# Fitting a nanobody to an Acinetobacter macro domain

How do you grip a surface where aromatic rings lie among charges of both signs and exposed backbone? Covering a ring can pay, but burying a polar group costs energy unless something replaces the water it loses. That is the problem posed by our target, a macro domain-containing protein from Acinetobacter.

Target sequence: MYRYHNEEKVTALPNDQIFVFGSNLAGNHYRGAAKTALENFGAMQGVGRGWSGQSFAIPTKNEHDQAMPLHQIQHYIDDFKIYTRNHAKLTYFVTGVGCGSTGFHLQDIAPLFKGISENVILPSRFKQFLEQ

Starting nanobody: QVQLQESGGGLVQAGGSLRLSCTTSGLTSDILEVSWFRQAPGEEREFVGAIDLIFGITDYADSVKGRFTISRDNAKNTFYLQMNSLKTEDTAVYYCAAQVRDEEKPAWAVAYWGQGTQVTVSS

This is the structural model for those sequences.
Amino acid sequence: MYRYHNEEKVTALPNDQIFVFGSNLAGNHYRGAAKTALENFGAMQGVGRGWSGQSFAIPTKNEHDQAMPLHQIQHYIDDFKIYTRNHAKLTYFVTGVGCGSTGFHLQDIAPLFKGISENVILPSRFKQFLEQ
Amino acid sequence: QVQLQESGGGLVQAGGSLRLSCTTSGLTSDILEVSWFRQAPGEEREFVGAIDLIFGITDYADSVKGRFTISRDNAKNTFYLQMNSLKTEDTAVYYCAAQVRDEEKPAWAVAYWGQGTQVTVSS
């Protein structure tokens, strides 16, 4: 059983939770969840992947703000899975990574999170594509 | 606190090689990742590559894949950026950075930066 949230916009989280958002590799956090991460969760301009402040960037776009192929995004999500297993005392609050301005459908992105550890909270929109 | 010091920059001909070093000191046990960035005059800082300290997994920008390699010394306080097949567009100030877990806020990572080292690739 996966954990789910229904929040559309979040500007604060408990101090043991990390805001996980979709980014471009240039770290230009100018809209959507990336802008929220920059303004509220300590994401840094110029840092387009990994843990920064109370946030974690999963790249979905290259350094030119163009969508990556799904298999490349899968590599970053697989790295995120490993990361979360090694930080089990923290909780990761995952937004709709890749499903905003990057333009992927939920059916393409949500299955990439199969096998995620218990310390990850996924958007409830992913449920129909992860379970069954 | 973590301090970072880059070295090994200089002038090199296109097609040549250079190895940069990033030496870490201070409270280094909380370092999660070491990364390299570069910045050319009038341009935004760009990601070059990173190594995580748990599994040693590396990641690289597309523009440097196959040419640049990140590694770590046996004493685990120095990180290297091996740059091969250098091009004039690789000319930049190169910075290393460390992401360090905050002792008081367990979900927060703080970035520490070096002062940079100049790499100039001539044609």

Every structure and outcome here comes from computational prediction of the interface, not from measurement. Residues are numbered sequentially along each chain, not by an antibody scheme. Substitutions are always in the binder, and each trial is compared with the parent sequence, the best design so far.

## The three CDR loops

Trp108 in CDR3 rests against target Phe41, Gly42, Gly53 and Gln54. What affinity change should we expect from W108S? A large predicted decrease. The variant has no reliable pose, suggesting that this design depends on packing that serine cannot supply.

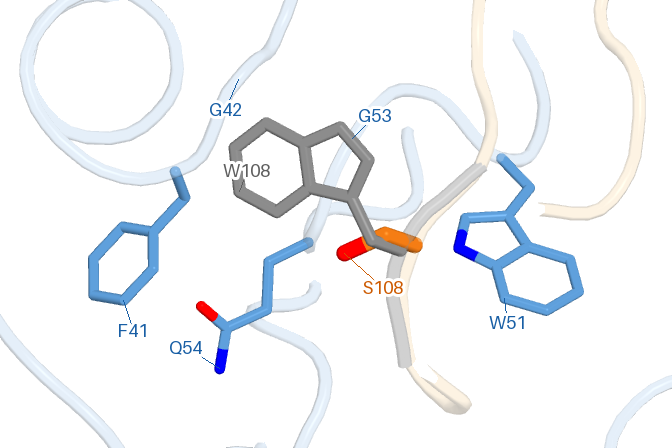
W108S near target Phe41, Gly42, Gly53 and Gln54, with the old side chain gray, the new one orange and target residues blue. In every panel, a dashed line is a polar contact in that particular model; only those that persist from model to model count as bonds in the text.

Phe55 in CDR2 lies against target Ile82 and Asn86. Is F55A an improvement or a regression? A large predicted improvement, and it enters the parent sequence. Alanine only grazes Ile82, and binder Phe37 loses contact with target Val47. The contacts do not explain the gain; perhaps the rigid ring fits poorly against this helix.

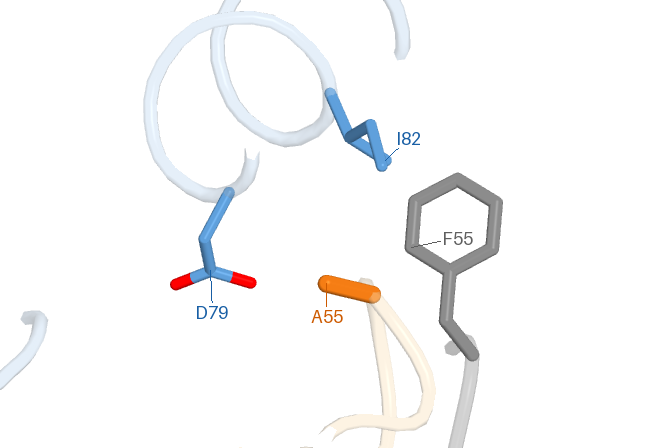
F55A near target Asp79 and Ile82, with the old binder laid onto the new pose.

In CDR2, Asp52 touches target Tyr83, Ala55 grazes target Ile82, and Asp59 pairs with target Arg49 while touching Tyr76. In CDR3, Ala109 meets target Trp51 and shares a backbone hydrogen bond with Gly53. Does combining D52Q, A55M, D59S and A109L outperform the parent sequence? No, it is predicted to fall far short, and cannot be placed with confidence. Losing a salt bridge or crowding the backbone bond could be responsible, but the four substitutions cannot be separated.

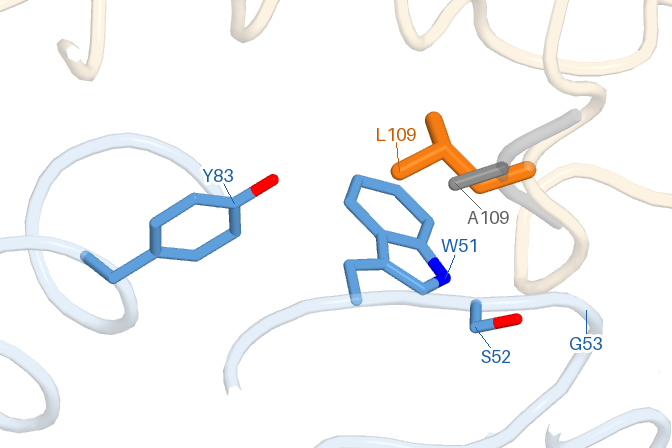
A109L near target Trp51, Ser52, Gly53 and Tyr83.

Leu32 in CDR1 leans on target Trp51. Is L32Y an improvement? No, the prediction is a long step backward. Tyrosine keeps Trp51 and reaches target His87, while binder Phe37 regains target Val47. Added contacts hardly explain a loss, though a larger, more polar side chain may be costly to accommodate.

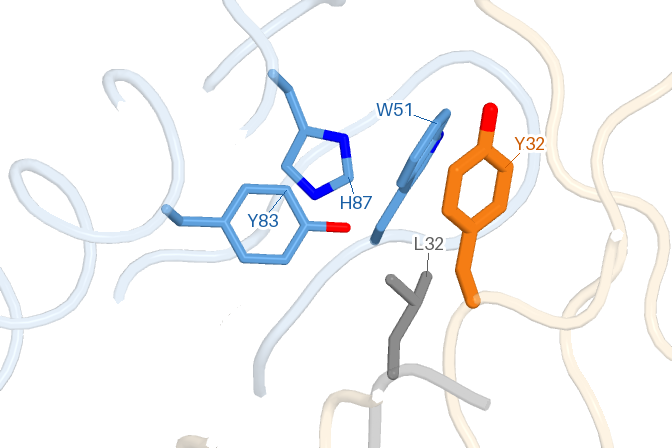
L32Y near target Trp51, Tyr83 and His87.

## The helix facing CDR2 and the loops facing CDR3

Ile57 in CDR2 sits against target Asp79. What does I57R do to binding? Predicted binding becomes much stronger, and arginine is carried forward. It forms a salt bridge with Asp79, touches target His75 and Tyr76, and hydrogen-bonds to the His75 backbone. Elsewhere, binder Gln99 gains hydrogen bonds to target Trp51 and Ser52. Giving the carboxylate a charged partner in place of a hydrocarbon is the likely benefit.

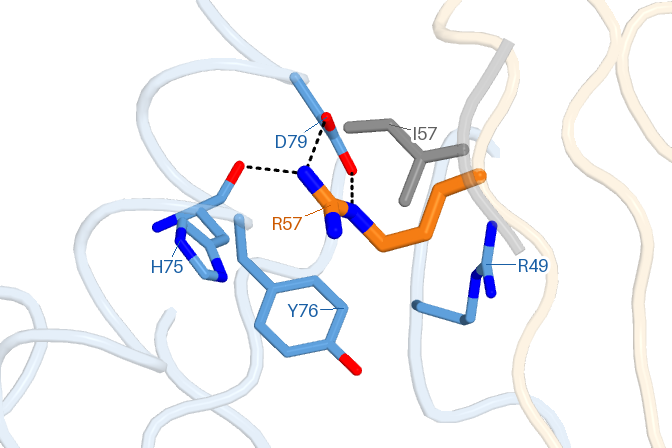
I57R near target His75, Tyr76 and Asp79.

Ala107 in CDR3 touches target Asp16 and Ile18, and its backbone hydrogen-bonds to target Trp51. What is the expected affinity change for A107I? None to speak of, so alanine stays. Isoleucine keeps those contacts and adds target Asn15, Gln54 and Leu90. There seems to be room for bulk here, but little reward.

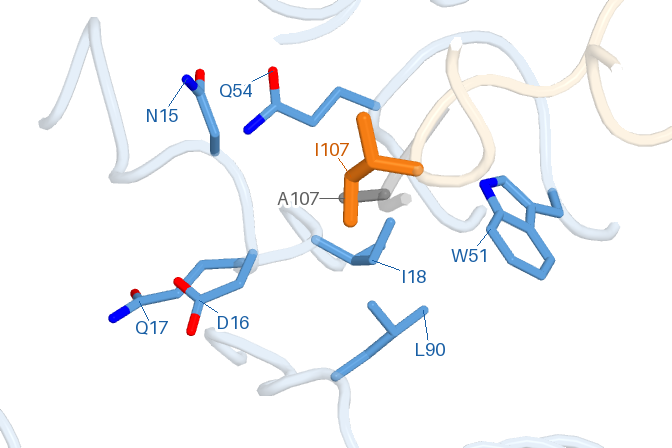
A107I near target Asn15, Asp16, Ile18, Trp51, Gln54 and Leu90.

Return to binder Arg57, with its salt bridge to target Asp79 and hydrogen bond to His75. Is R57L an improvement or a regression? A predicted regression. Leucine touches target Tyr76 and Asp79 but makes neither polar interaction, and binder Gln99 loses its hydrogen bonds. Packing alone appears insufficient here.

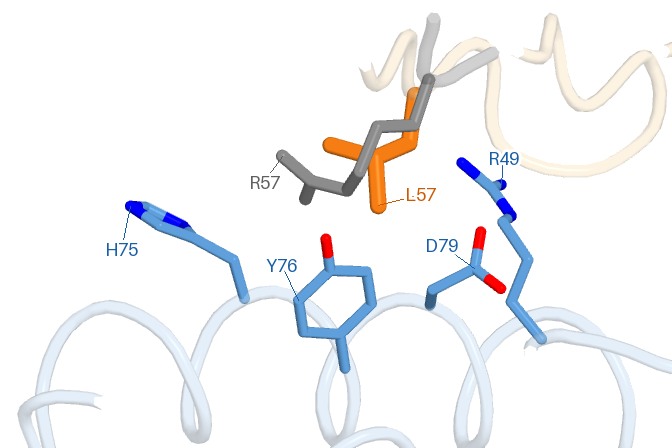
R57L near target His75, Tyr76 and Asp79.

Pro106 in CDR3 only brushes target Trp51 and Leu90. Would P106R beat the parent sequence? No, it does far worse in the prediction, with no trustworthy pose. So little contact cannot account for the loss; proline may instead help shape the loop.

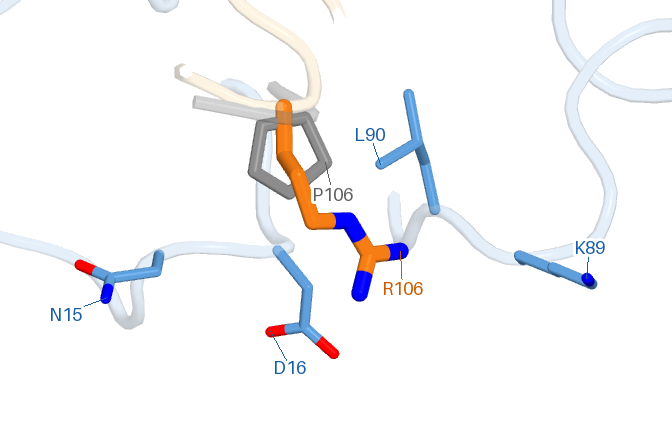
P106R near target Asn15, Asp16, Lys89 and Leu90, with the variant laid onto the earlier design's pose.

Now take A55L, D59F, K105R and A107G together. Binder Ala55 currently touches target Asp79, and binder Asp59 bonds to target Arg49 and Tyr76. In CDR3, Lys105 has no steady partner, while Ala107 meets target Asp16, Ile18 and Trp51. Is the combination an improvement? Yes, a predicted improvement, and all four join the parent sequence.

Leu55 spans target Asp79, Ile82 and Tyr83, and Phe59 lies against target Arg49 and Tyr76. Arg105 reaches target Asn15, while Gly107 keeps the Trp51 bond and adds a backbone-to-backbone bond with Asn15. Better helix coverage and the new bond may outweigh the lost salt bridge, but no single substitution can take the credit.

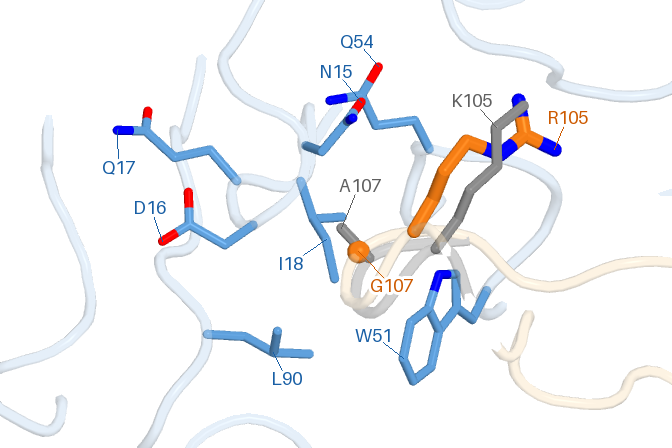
A107G and K105R near target Asn15, Asp16, Ile18 and Trp51.

Binder Arg57 has now let go of target His75 but retains its salt bridge to Asp79. What consequence does R57Y have? Modelled binding becomes much weaker. Tyrosine touches Asp79 and hydrogen-bonds to it, yet is neutral, like isoleucine and leucine. All three comparisons point to positive charge as the useful feature.

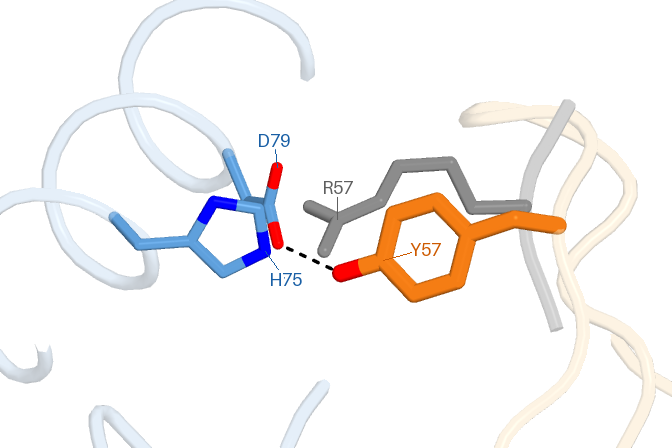
R57Y near target His75 and Asp79.

## CDR3 beside target Asn15 and Gly53

Binder Trp108 now contacts just target Gly53 and Gln54. What affinity change is expected from W108L? Essentially none, and tryptophan stays. Leucine keeps the Gly53 contact, suggesting that the full ring system is dispensable in this parent sequence.

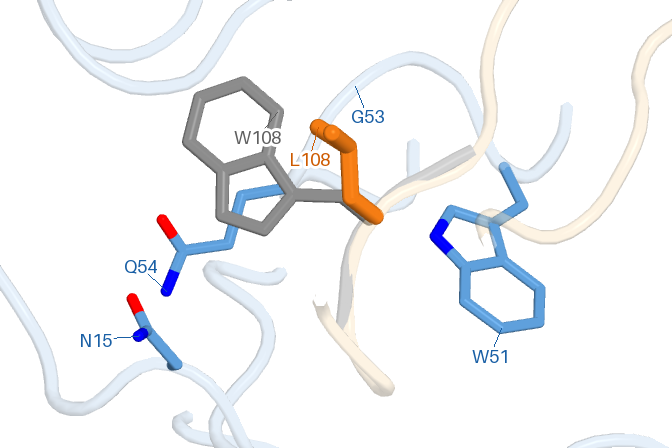
W108L near target Asn15, Trp51, Gly53 and Gln54.

Its neighbor Pro106 now rests on target Asn15 and Asp16. Is P106N a gain or a loss? A predicted loss. Asparagine hydrogen-bonds to Asn15 but gives up Asp16. As with arginine, the cost may lie in releasing proline's restraint on the backbone.

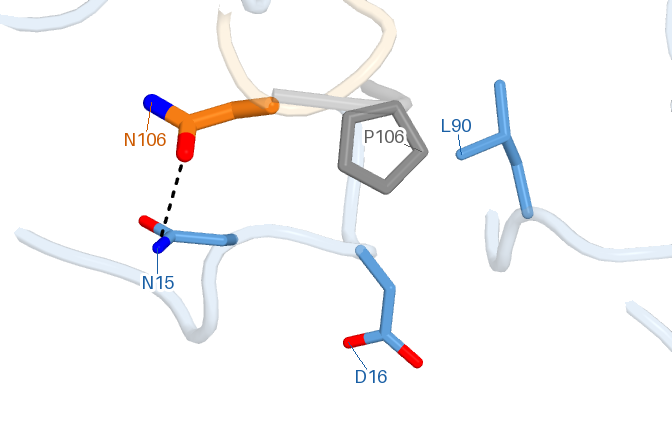
P106N near target Asn15, Asp16 and Leu90.

W108F offers target Gly53 and Gln54 a smaller aromatic ring in place of tryptophan. Does it outperform the parent sequence? No, the two are predicted to be on par, and it is not adopted. Phenylalanine keeps both contacts and adds target Asn15, apparently to little effect.

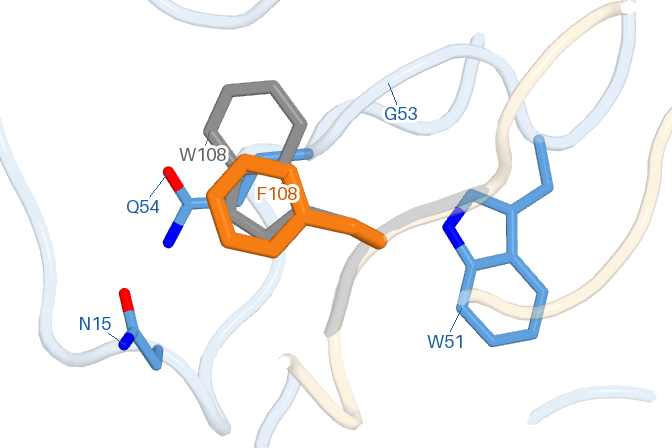
W108F near target Asn15, Gly53 and Gln54.

## Around target Arg49 and Trp51

Binder Leu32 and Arg101 both touch target Trp51, binder Leu55 covers the helix, and binder Gly107 bonds to target Asn15 and Trp51. Do L32G, L55M, R101L and G107A together improve matters? No, they are a large predicted step backward, with no dependable pose. Disturbed packing around Trp51 is a plausible cause, though this trial isolates nothing.

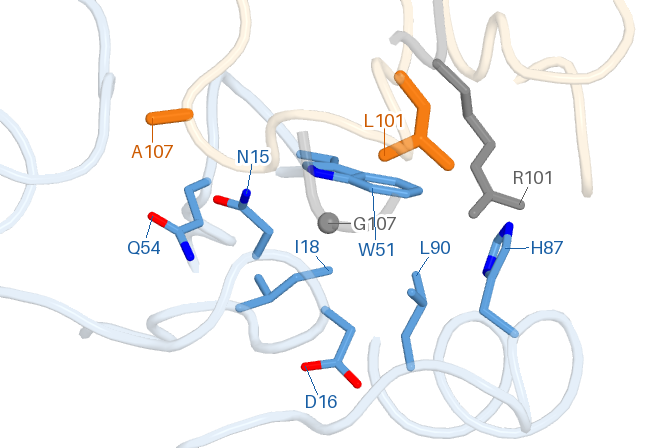
G107A and R101L near target Asn15, Trp51 and His87, with the variant laid onto the earlier design's pose.

Consider F59E, R101A, P106V and A111Y. Phe59 meets target Arg49 and Tyr76; in CDR3, Arg101 meets target Trp51, Pro106 target Asn15 and Asp16, and Ala111 target Met44. What happens to binding? It is predicted to weaken greatly.

Glu59 makes a salt bridge to Arg49 and a hydrogen bond to Tyr76, and Tyr111 keeps Met44. However, Ala101 scarcely reaches Trp51, Val106 keeps only Asp16, and binder Arg105 and Gly107 lose their links to Asn15. The CDR3 losses may outweigh the new polar contacts.

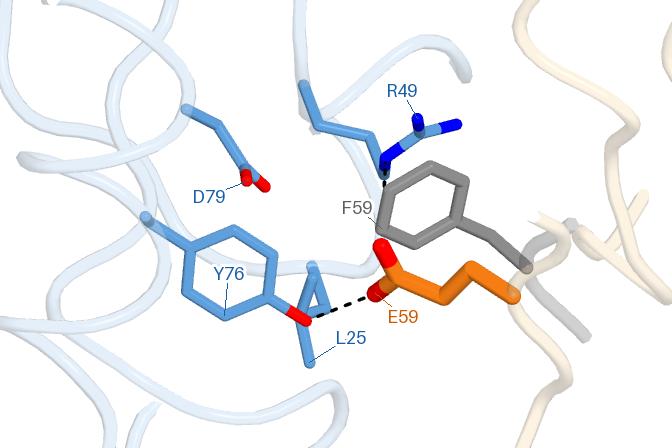
F59E near target Leu25, Arg49, Tyr76 and Asp79.

Glu33 in CDR1 forms a salt bridge with target Arg49, which binder Phe59 also touches. Binder Leu32 and Arg105 meet target Trp51 and Asn15, respectively. What affinity change follows from L32F, E33Y, F59W and R105Q? A large computed decrease, and the pose becomes uncertain. Three bulkier side chains and a lost salt bridge could each contribute.

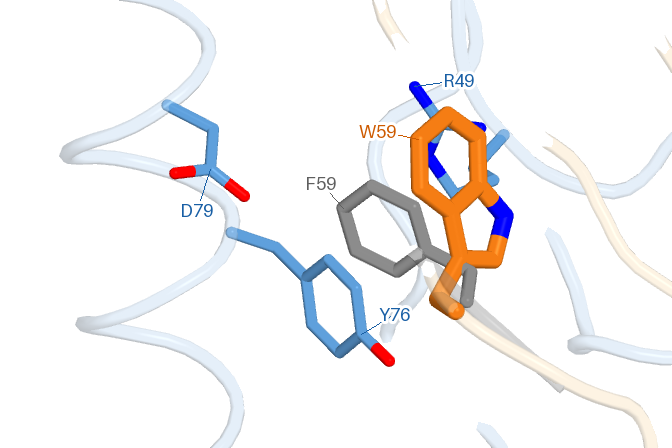
F59W near target Arg49, Tyr76 and Asp79, with the variant laid onto the earlier design's pose.

Binder Trp108 still lies against target Gly53 and Gln54. Is W108T an improvement or a regression? Neither; predicted binding is on par, and the parent sequence stands. Threonine keeps only Gly53. Why, then, does serine fare so badly? It replaces a tryptophan that also touches target Phe41 and Gly42, so the different background may matter as much as the side chain.

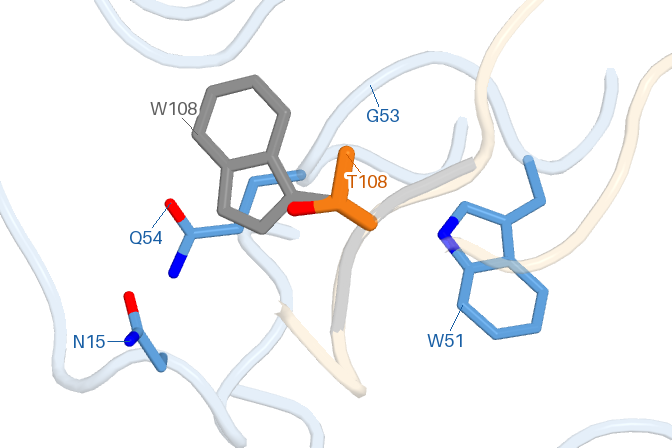
W108T near target Asn15, Trp51, Gly53 and Gln54.

## The whole interface

The best design carries F55L, I57R, D59F, K105R and A107G relative to the start. Its interface is modelled with confidence, and its predicted binding is far better.

Final sequence: QVQLQESGGGLVQAGGSLRLSCTTSGLTSDILEVSWFRQAPGEEREFVGAIDLILGRTFYADSVKGRFTISRDNAKNTFYLQMNSLKTEDTAVYYCAAQVRDEERPGWAVAYWGQGTQVTVSS

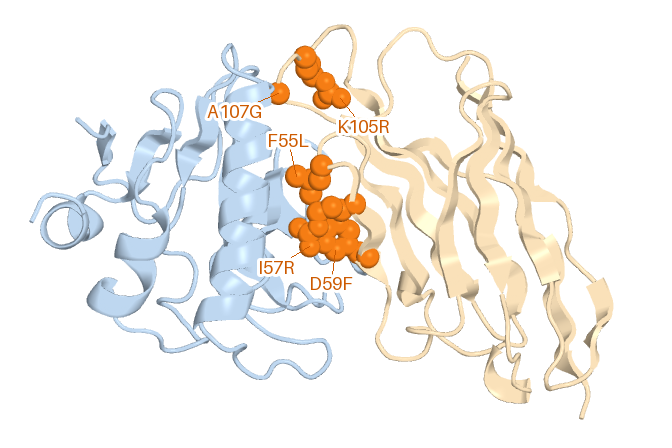
The final complex, with the target pale blue, the binder pale orange and side chains that differ from the start as orange spheres.

So what does this target want? The predictions most clearly favor a positive charge, supplied by arginine, at binder position 57 opposite target Asp79. At 55 they favor alanine over phenylalanine, with leucine succeeding as part of a group. That group also supports Phe59 against target Arg49 and Tyr76, while binder Glu33 and Asp52 supply salt bridges to Arg49.

Around target Trp51, the favored design keeps binder Leu32, Arg101 and Ala109. Its CDR3 retains Pro106 and makes backbone hydrogen bonds through positions 107 and 109, while 108 tolerates leucine, phenylalanine or threonine in this background.

The predictions argue against neutral replacements at 57, aromatic bulk at 32 or 55, replacing Pro106, and serine at 108 in the starting design. Extra contacts alone are a poor guide to what they favor.